# Tuning a minibinder against a RiboL-PSP-HEPN domain

The starting design is a 63-residue minibinder that rests its second and third helices against a mostly helical surface on its target, a RiboL-PSP-HEPN domain-containing protein from Streptomyces. All structures and binding outcomes described here are computed rather than measured.

Target sequence: MKVKPEISSLFGFAGAAIDNPSLAFLSYYQILEYYLPLAVKRKALREIGKEVSDPLFDKSNPESLMRVLSLGERSFHGTESSQLRTLVEECVRAKKIEGFVSGPEESEHFGKRGPIKGVGTVSVNNKQQTLGTQVADRVYAIRNRIVHAKDDPKYDDAPPILPQSVEADALGPDISLVRFLASEVILDVQGGL

Starting binder sequence: MKLSKEETIKLAKEFLKKLFKEKPGIDLYEAFKESQKYVFKNPEIDPAIFVNAFGKEYQKLMQ

Here is the predicted structure of the unmutated complex.
């Protein structure tokens, strides 16, 4: 399987960061970030295609044209968290995510709160959110805990993950999760030929 | 022609200090992305040595 040199380098950087869990996580996260525009574009084009193929679509009707414009605008104004949800839902099958999080160690780590604070659990029994949304939101929350954007007041309750802390030591399964997601995204992009 | 481990560690420290001077307030993720661009442009740099030194130096500077 051939991957772009930039992506191969990111996998290499993730491996190189073995002694720093936060940097290992970020390196795999960067692979997801690289593919965010592709996923958002694919979804937008699919939704626009559905709209213009609808029997009620009328190119002479301003309301029909405004719906197409609105679909396009969502692609450019989505938050990074919503784009990450789109990426996971577009590129990673829910059954694959279920298999990953249902492993013995994984189900214990993802299914209960802690030791990493401020992140959601992941449960196959959650009736309010898909597994794709759950893992995307968790990955994004951890990314923010690692980065800690000082200028964003919504992170006041989620301090940075301190190096050599219990939280940093607990990142292993989440590093495996983000690596898993990155690998599945790459397979989807390459295998969707 | 790979740089030695010692040369690479020194380079990572110098890179990070220059980066903080040029972009005060840069967060870890953005600083890490800049370091990757730098390493990518310079094939003589061992990525493992550079990244480890970068991570240690960043932690030290943020204390």
């Amino acid at each position: 399987m051939k991957v772009k040199p930039e992506i191969s380098s990111l996998f290499g950087f993730a491996g190189a960061a073995i002694d720093n869990p936060s940097l290992a996580f970020l390196s795999y996260y960067q692979i997801l970030e690289y593919y965010l525009p592709l996923a958002v574009k694919r979804k937008a084009l699919r939704e626009i295609g559905k709209e213009v193929s609808d029997p009620l679509f009328d190119k002479s009707n301003p309301e029909s044209l405004m719906r197409v414009l609105s679909l396009g605008e969502r692609s450019f104004h989505g938050t990074e968290s919503s784009q990450l949800r789109t990426l996971v839902e577009e590129c990673v099958r829910a059954k694959k995510i279920e298999g990953f999080v249902s492993g013995p160690e994984e189900s214990e780590h993802f299914g209960k709160r802690g030791p990493i604070k401020g992140v959601g659990t992941v449960s196959v029994n959650n009736k309010q959110q898909t597994l794709g949304t759950q893992v995307a939101d968790r990955v994004y929350a951890i990314r923010n805990r690692i980065v800690h954007a000082k200028d964003d007041p919504k992170y006041d309750d989620a301090p940075p993950i301190l190096p050599q802390s219990v939280e940093a030591d607990a990142l292993g399964p989440d590093i495996s999760l983000v690596r898993f997601l990155a690998s599945e995204v790459i397979l989807d992009v390459q295998g969707g030929l | 022609m790979k740089l030695s481990k010692e040369e690479t560690i020194k380079l990572a420290k110098e890179f990070l200090k220059k980066l903080f001077k040029e972009k005060p307030g840069i967060d870890l993720y953005e600083a890490f992305k800049e370091s990757q661009k730098y390493v990518f442009k310079n094939p003589e740099i061992d990525p493992a040595i550079f990244v480890n030194a970068f991570g240690k130096e960043y932690q030290k500077l943020m204390q």

On the binder's helix 2, Leu28 and Phe32 lie against the target's Leu23 and Leu26. Binder Tyr29 and Lys33 reach the target's Gln30 and Glu33, while farther along, Gln36 and Val39 meet target Phe13 and Phe40 meets target Ser9. From helix 3, Pro47, Ala48 and Val51 cover the patch formed by the target's Phe13, Ala16 and Ala17, and Gln59 leans on target Pro163.

Each new design makes one substitution in the best design so far and is compared with it.

## The loop leading into helix 2

The Asp27→Arg variant's predicted grip on the target is looser than the starting design's. Binder Asp27 sits in a loop and only grazes target Val147, yet with arginine there, the binder cannot be placed reliably. A short, negative side chain has become a long, positive one, so either size or charge could be responsible. Asp27 stays.

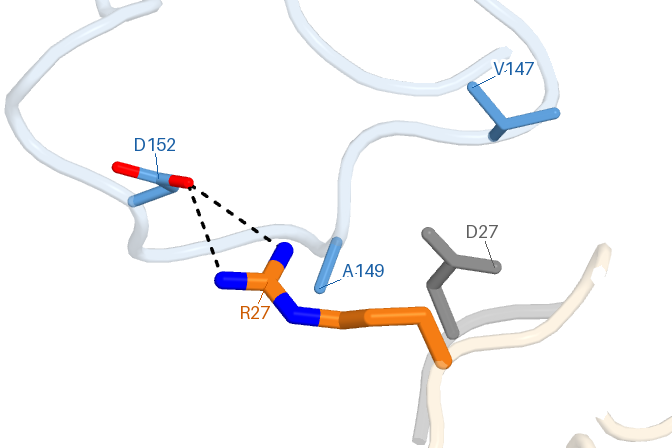
Asp27→Arg near Val147, Ala149 and Asp152 of the target, with the old side chain in gray, the new one in orange and target residues in blue. In every panel, a dashed line is a polar contact in that particular model; the text goes by what most predictions agree on, which may be fewer bonds.

Carrying Asp27→Thr, the binder is predicted to interact more weakly with the target than the starting design does. Again no dependable pose emerges, and the substitution is dropped. Threonine is small, so bulk alone cannot explain both results. Aspartate's charge or its influence on the loop's shape may matter, though its faint contact with target Val147 does not settle the question.

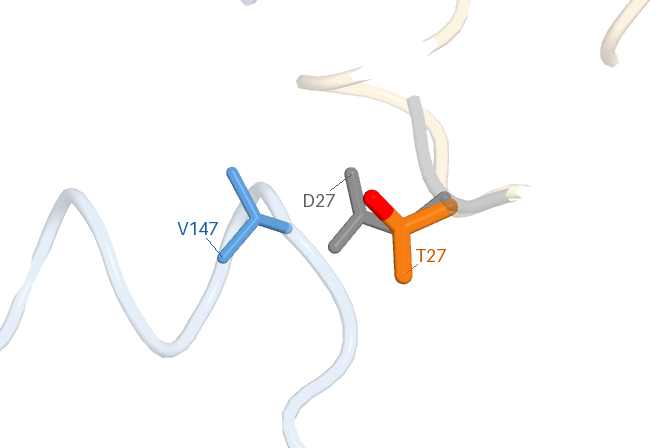
Asp27→Thr beside the target's Val147.

## Around the target's Phe13

If Phe40→Met is made, binding to the target is likely to be far better. On helix 2, the phenylalanine touches only target Ser9, whereas methionine keeps that contact and also reaches target Phe13. Its flexible, nonpolar chain may fit against the aromatic ring in a way that rigid phenylalanine cannot. Over on helix 3, binder Asn52 also gains hydrogen bonds to the backbone of the target's Ala16 and Asp19. Met40 is carried forward, making this the best design so far.

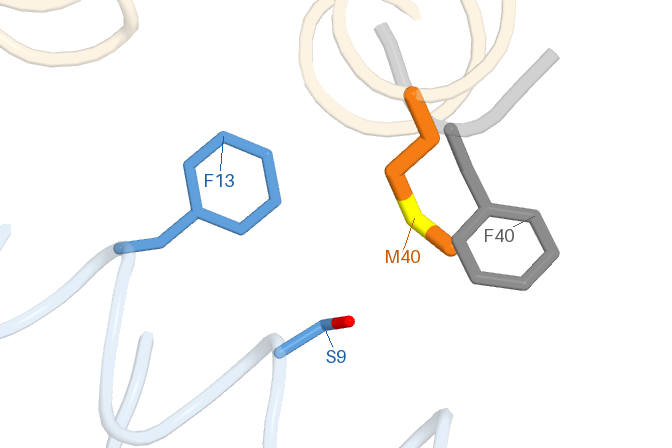
Phe40→Met with the target's Ser9 and Phe13.

The Val51→Met variant's modelled grip is far looser than before. Valine, on helix 3, nestles against the target's Phe13 and Ala17, and methionine keeps only Phe13. Binder Pro47 picks up contact with that same ring, but Asn52 loses its hydrogen bond to target Asp19. The likely trouble is space: a long side chain where a compact one fits could nudge helix 3 out of place. Val51 is retained.

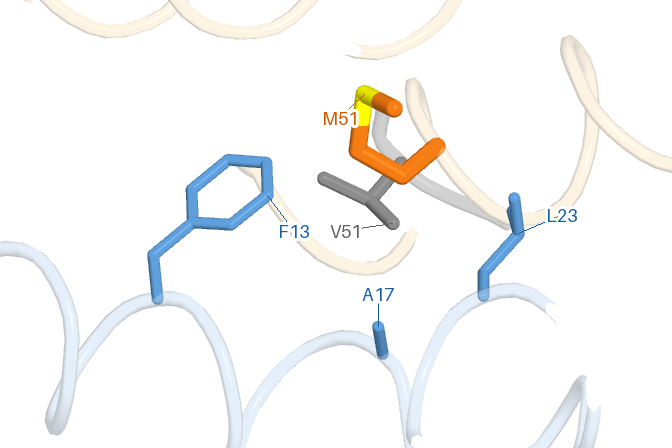
Val51→Met among the target's Phe13, Ala17 and Leu23.

## Around the target's Leu23

With Phe32→Leu, the binder forms a much weaker predicted interaction than the best design so far. The phenylalanine on helix 2 spans the target's Leu23, Leu26 and Ser27, while leucine reaches the leucines but falls short of Ser27. That is a small change in contacts for so large an effect, which suggests that the ring's volume and flat shape matter beyond simply being hydrophobic. Phe32 stays.

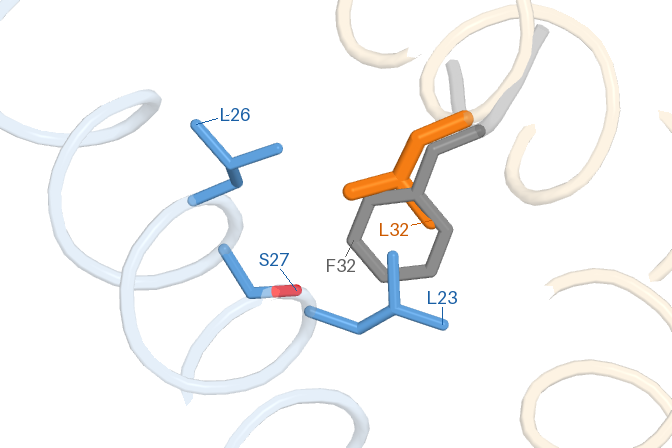
Phe32→Leu facing the target's Leu23, Leu26 and Ser27.

If Gly55→Asn is made, binding is expected to be poorer. This helix 3 glycine just brushes the target's Asn20 and Leu23. Asparagine makes fuller contact with both and hydrogen-bonds to Asn20, but binder Asn52 loses its bonds to the target backbone. Adding a side chain where the helix passes so close may shift how it sits, outweighing the new contacts. The glycine is kept.

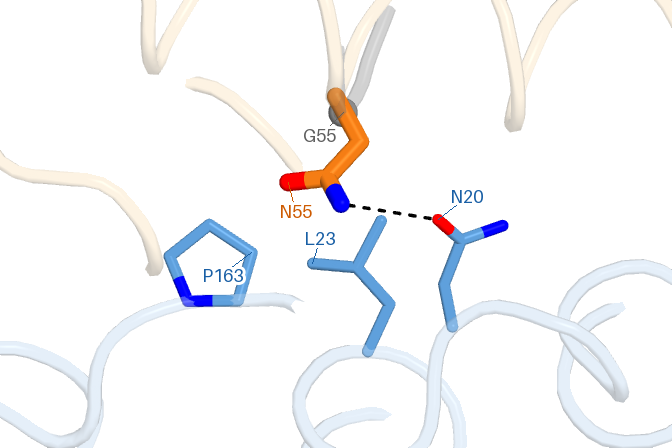
Gly55→Asn with the target's Asn20, Leu23 and Pro163.

## The near end of helix 2

The Tyr29→Leu variant's computed grip on the target is tighter than before. The binder's tyrosine spreads across the target's Leu26, Tyr29, Gln30, Glu33 and Val147, and hydrogen-bonds to Glu33. Leucine touches only Leu26 and Gln30, so the contacts alone do not explain the gain. Leucine is well suited to helices, and it may supply the useful nonpolar packing without a large ring to accommodate. Leu29 joins Met40 in the best design so far.

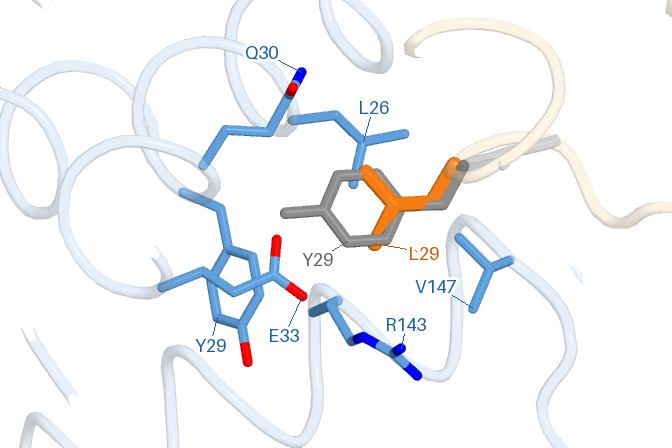
The binder's Tyr29→Leu with the target's Leu26, Tyr29, Gln30, Glu33, Arg143 and Val147.

## Along helix 3

Carrying Gln59→Ala, the binder forms an interaction predicted to roughly match that of the best design so far. Alanine still rests on target Pro163, as glutamine does, so the longer chain and its amide appear to add little. Elsewhere, binder Phe32 slips out of contact with target Leu26 at no evident cost. With no clear gain, Gln59 remains.

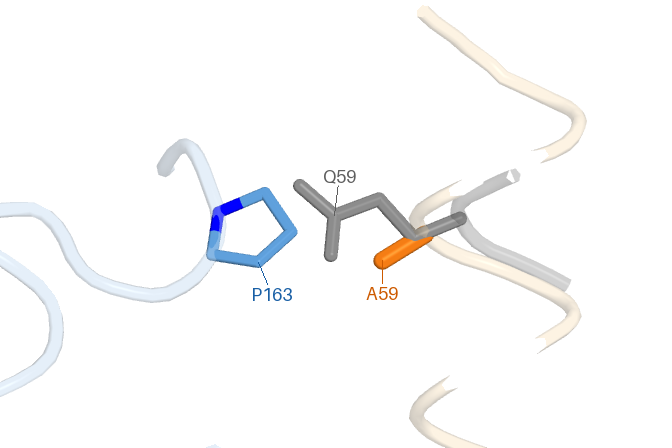
Gln59→Ala next to the target's Pro163.

With Phe54→Ile, binding is likely to be far poorer. Phenylalanine extends from helix 3 to target Leu23, but isoleucine finds no lasting contact with the target, and binder Val51 also loses touch with target Ala17. Isoleucine is shorter and branches close to the backbone, so it probably cannot fill the ring's space or support the neighboring packing. Phe54 stays.

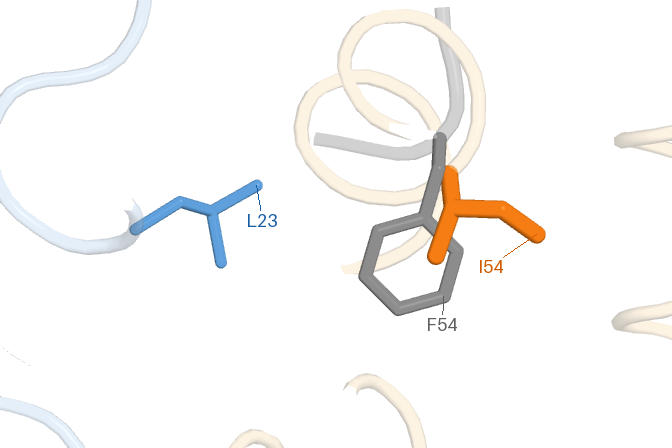
Phe54→Ile and the target's Leu23.

## Along helix 2

The Lys41→Glu variant's predicted grip is about as tight as before. Neither side chain at this helix 2 position engages the target consistently, which probably explains why reversing the charge matters so little. Binder Phe32 again loses its contact with target Leu26. The substitution is not carried forward.

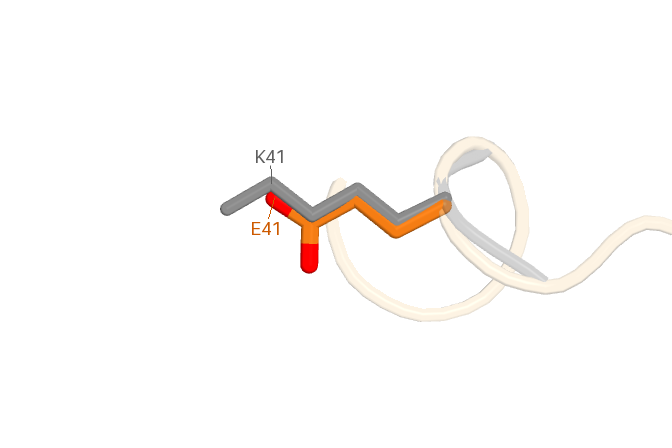
Lys41→Glu on the binder, with no target residue close enough to be drawn.

Carrying Leu28→Tyr, the binder has a far weaker computed interaction than the best design so far. Leucine sits against the target's Leu23 and Leu26, a natural match of nonpolar side chains. The tyrosine variant has no trustworthy bound arrangement, so its contacts cannot be read. A larger ring with a polar hydroxyl plausibly crowds this hydrophobic patch. Leu28 is kept.

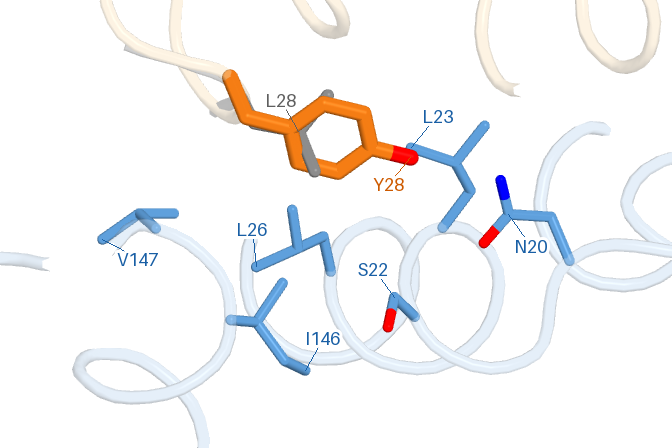
Leu28→Tyr, laid onto the earlier design's pose, with the target's Asn20, Ser22, Leu23, Leu26, Ile146 and Val147.

If Ser35→Leu is made, binding is likely to be comparable. Serine has no persistent contact with the target, and leucine only skims target Phe13. Meanwhile, binder Phe32 loses target Leu26 and binder Phe54 loses target Leu23. The extra hydrophobic bulk seems to rearrange nearby packing without improving it, and Ser35 remains.

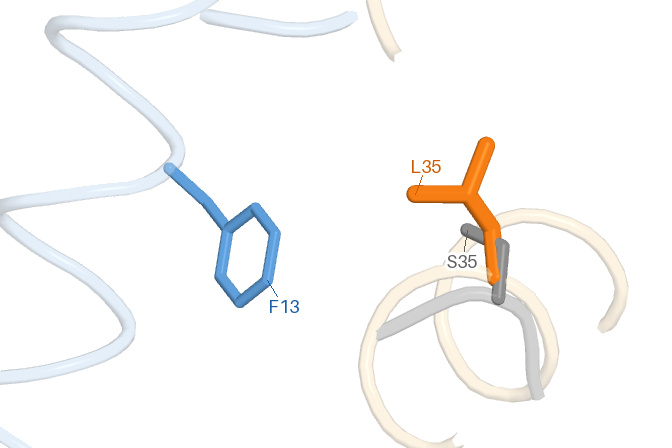
Ser35→Leu near the target's Phe13.

## The target's loop at Asp19

The Asn52→Glu variant's modelled grip is neither clearly tighter nor looser than before. Asparagine's amide hydrogen-bonds to the backbone of target Ala16 and Asp19. Glutamate gives up those bonds and puts a negative charge near the equally negative Asp19. Binder Val51 gains contact with target Ala16, while Phe32 loses the target's Leu26 and Ser27.

These mostly unfavorable changes do not explain the even result. They also caution against attributing earlier outcomes solely to Asn52's hydrogen bonds or to Phe32's contact with Ser27. Asn52 stays.

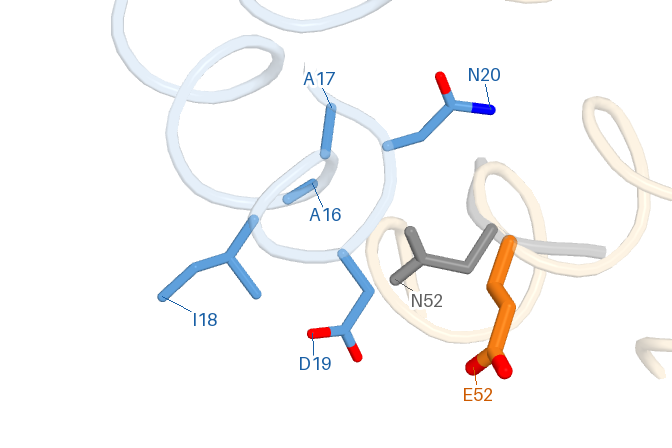
Asn52→Glu alongside the target's Ala16, Ala17, Ile18, Asp19 and Asn20.

## Facing the target's Gln30 and Glu33

With Leu29→Val, the binder's predicted interaction is far weaker than that of the best design so far. Leucine lies against the target's Leu26 and Gln30, whereas the valine variant cannot be positioned with any certainty. Both tyrosine and leucine reach these target residues, so valine may simply be too short. Its branching next to the backbone also suits a helix less well. Leu29 is retained.

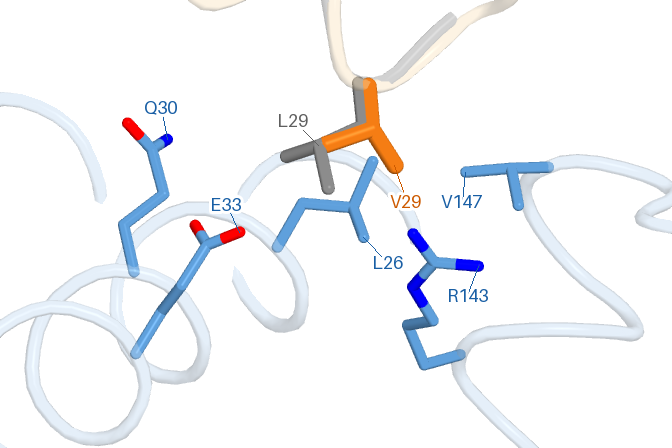
Leu29→Val, laid onto the earlier design's pose, with the target's Leu26, Gln30, Glu33, Arg143 and Val147.

If Lys33→Leu is made, binding is expected to be much poorer. The binder's lysine runs along target Gln30 and forms a salt bridge with target Glu33. With leucine, it is unclear how the binder sits at all. Leucine cannot pair with a negative charge, so the lost salt bridge is a likely cause, although shorter reach could contribute. Lys33 stays.

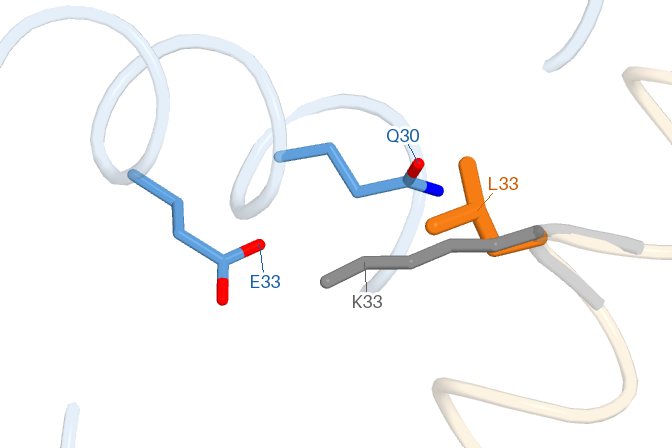
The binder's Lys33→Leu, laid onto the earlier design's pose, with the target's Gln30 and Glu33.

## The whole interface

The best design overall carries Phe40→Met and Tyr29→Leu. It is predicted to bind far better than the starting design, and its interface is modelled with confidence. Each substitution improves the prediction at its own step, with Met40 giving the larger gain.

Final binder sequence: MKLSKEETIKLAKEFLKKLFKEKPGIDLLEAFKESQKYVMKNPEIDPAIFVNAFGKEYQKLMQ

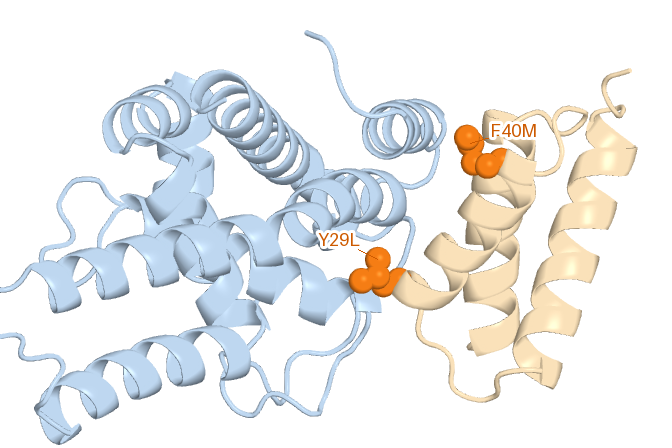
The final complex, with the target in pale blue, the binder in pale orange and the substituted Leu29 and Met40 side chains as orange spheres.

The predictions favor a binder that covers the target's hydrophobic patches with closely fitted side chains. Around target Leu23 and Leu26, that means leucines at binder positions 28 and 29 and phenylalanines at 32 and 54. Around target Phe13, it means a flexible methionine at 40 and a compact valine at 51. Binder Gln36, Val39 and Ala48 also line this patch, though their preferences are untested.

Among the binder's polar residues, the predictions favor Lys33 opposite target Glu33, and Asp27 in the loop before helix 2. Binder positions 35, 41, 52 and 59 each tolerate the one alternative tried, without a predicted benefit.

The changes to avoid, by these predictions, are added bulk at binder positions 28, 51 and 55, smaller aliphatic side chains in place of the rings at 32 and 54, a short branched residue at 29, and the loss of the charged side chains at 27 and 33. On this surface, the shape and reach of a nonpolar side chain appear to matter more than how many neighbors it touches.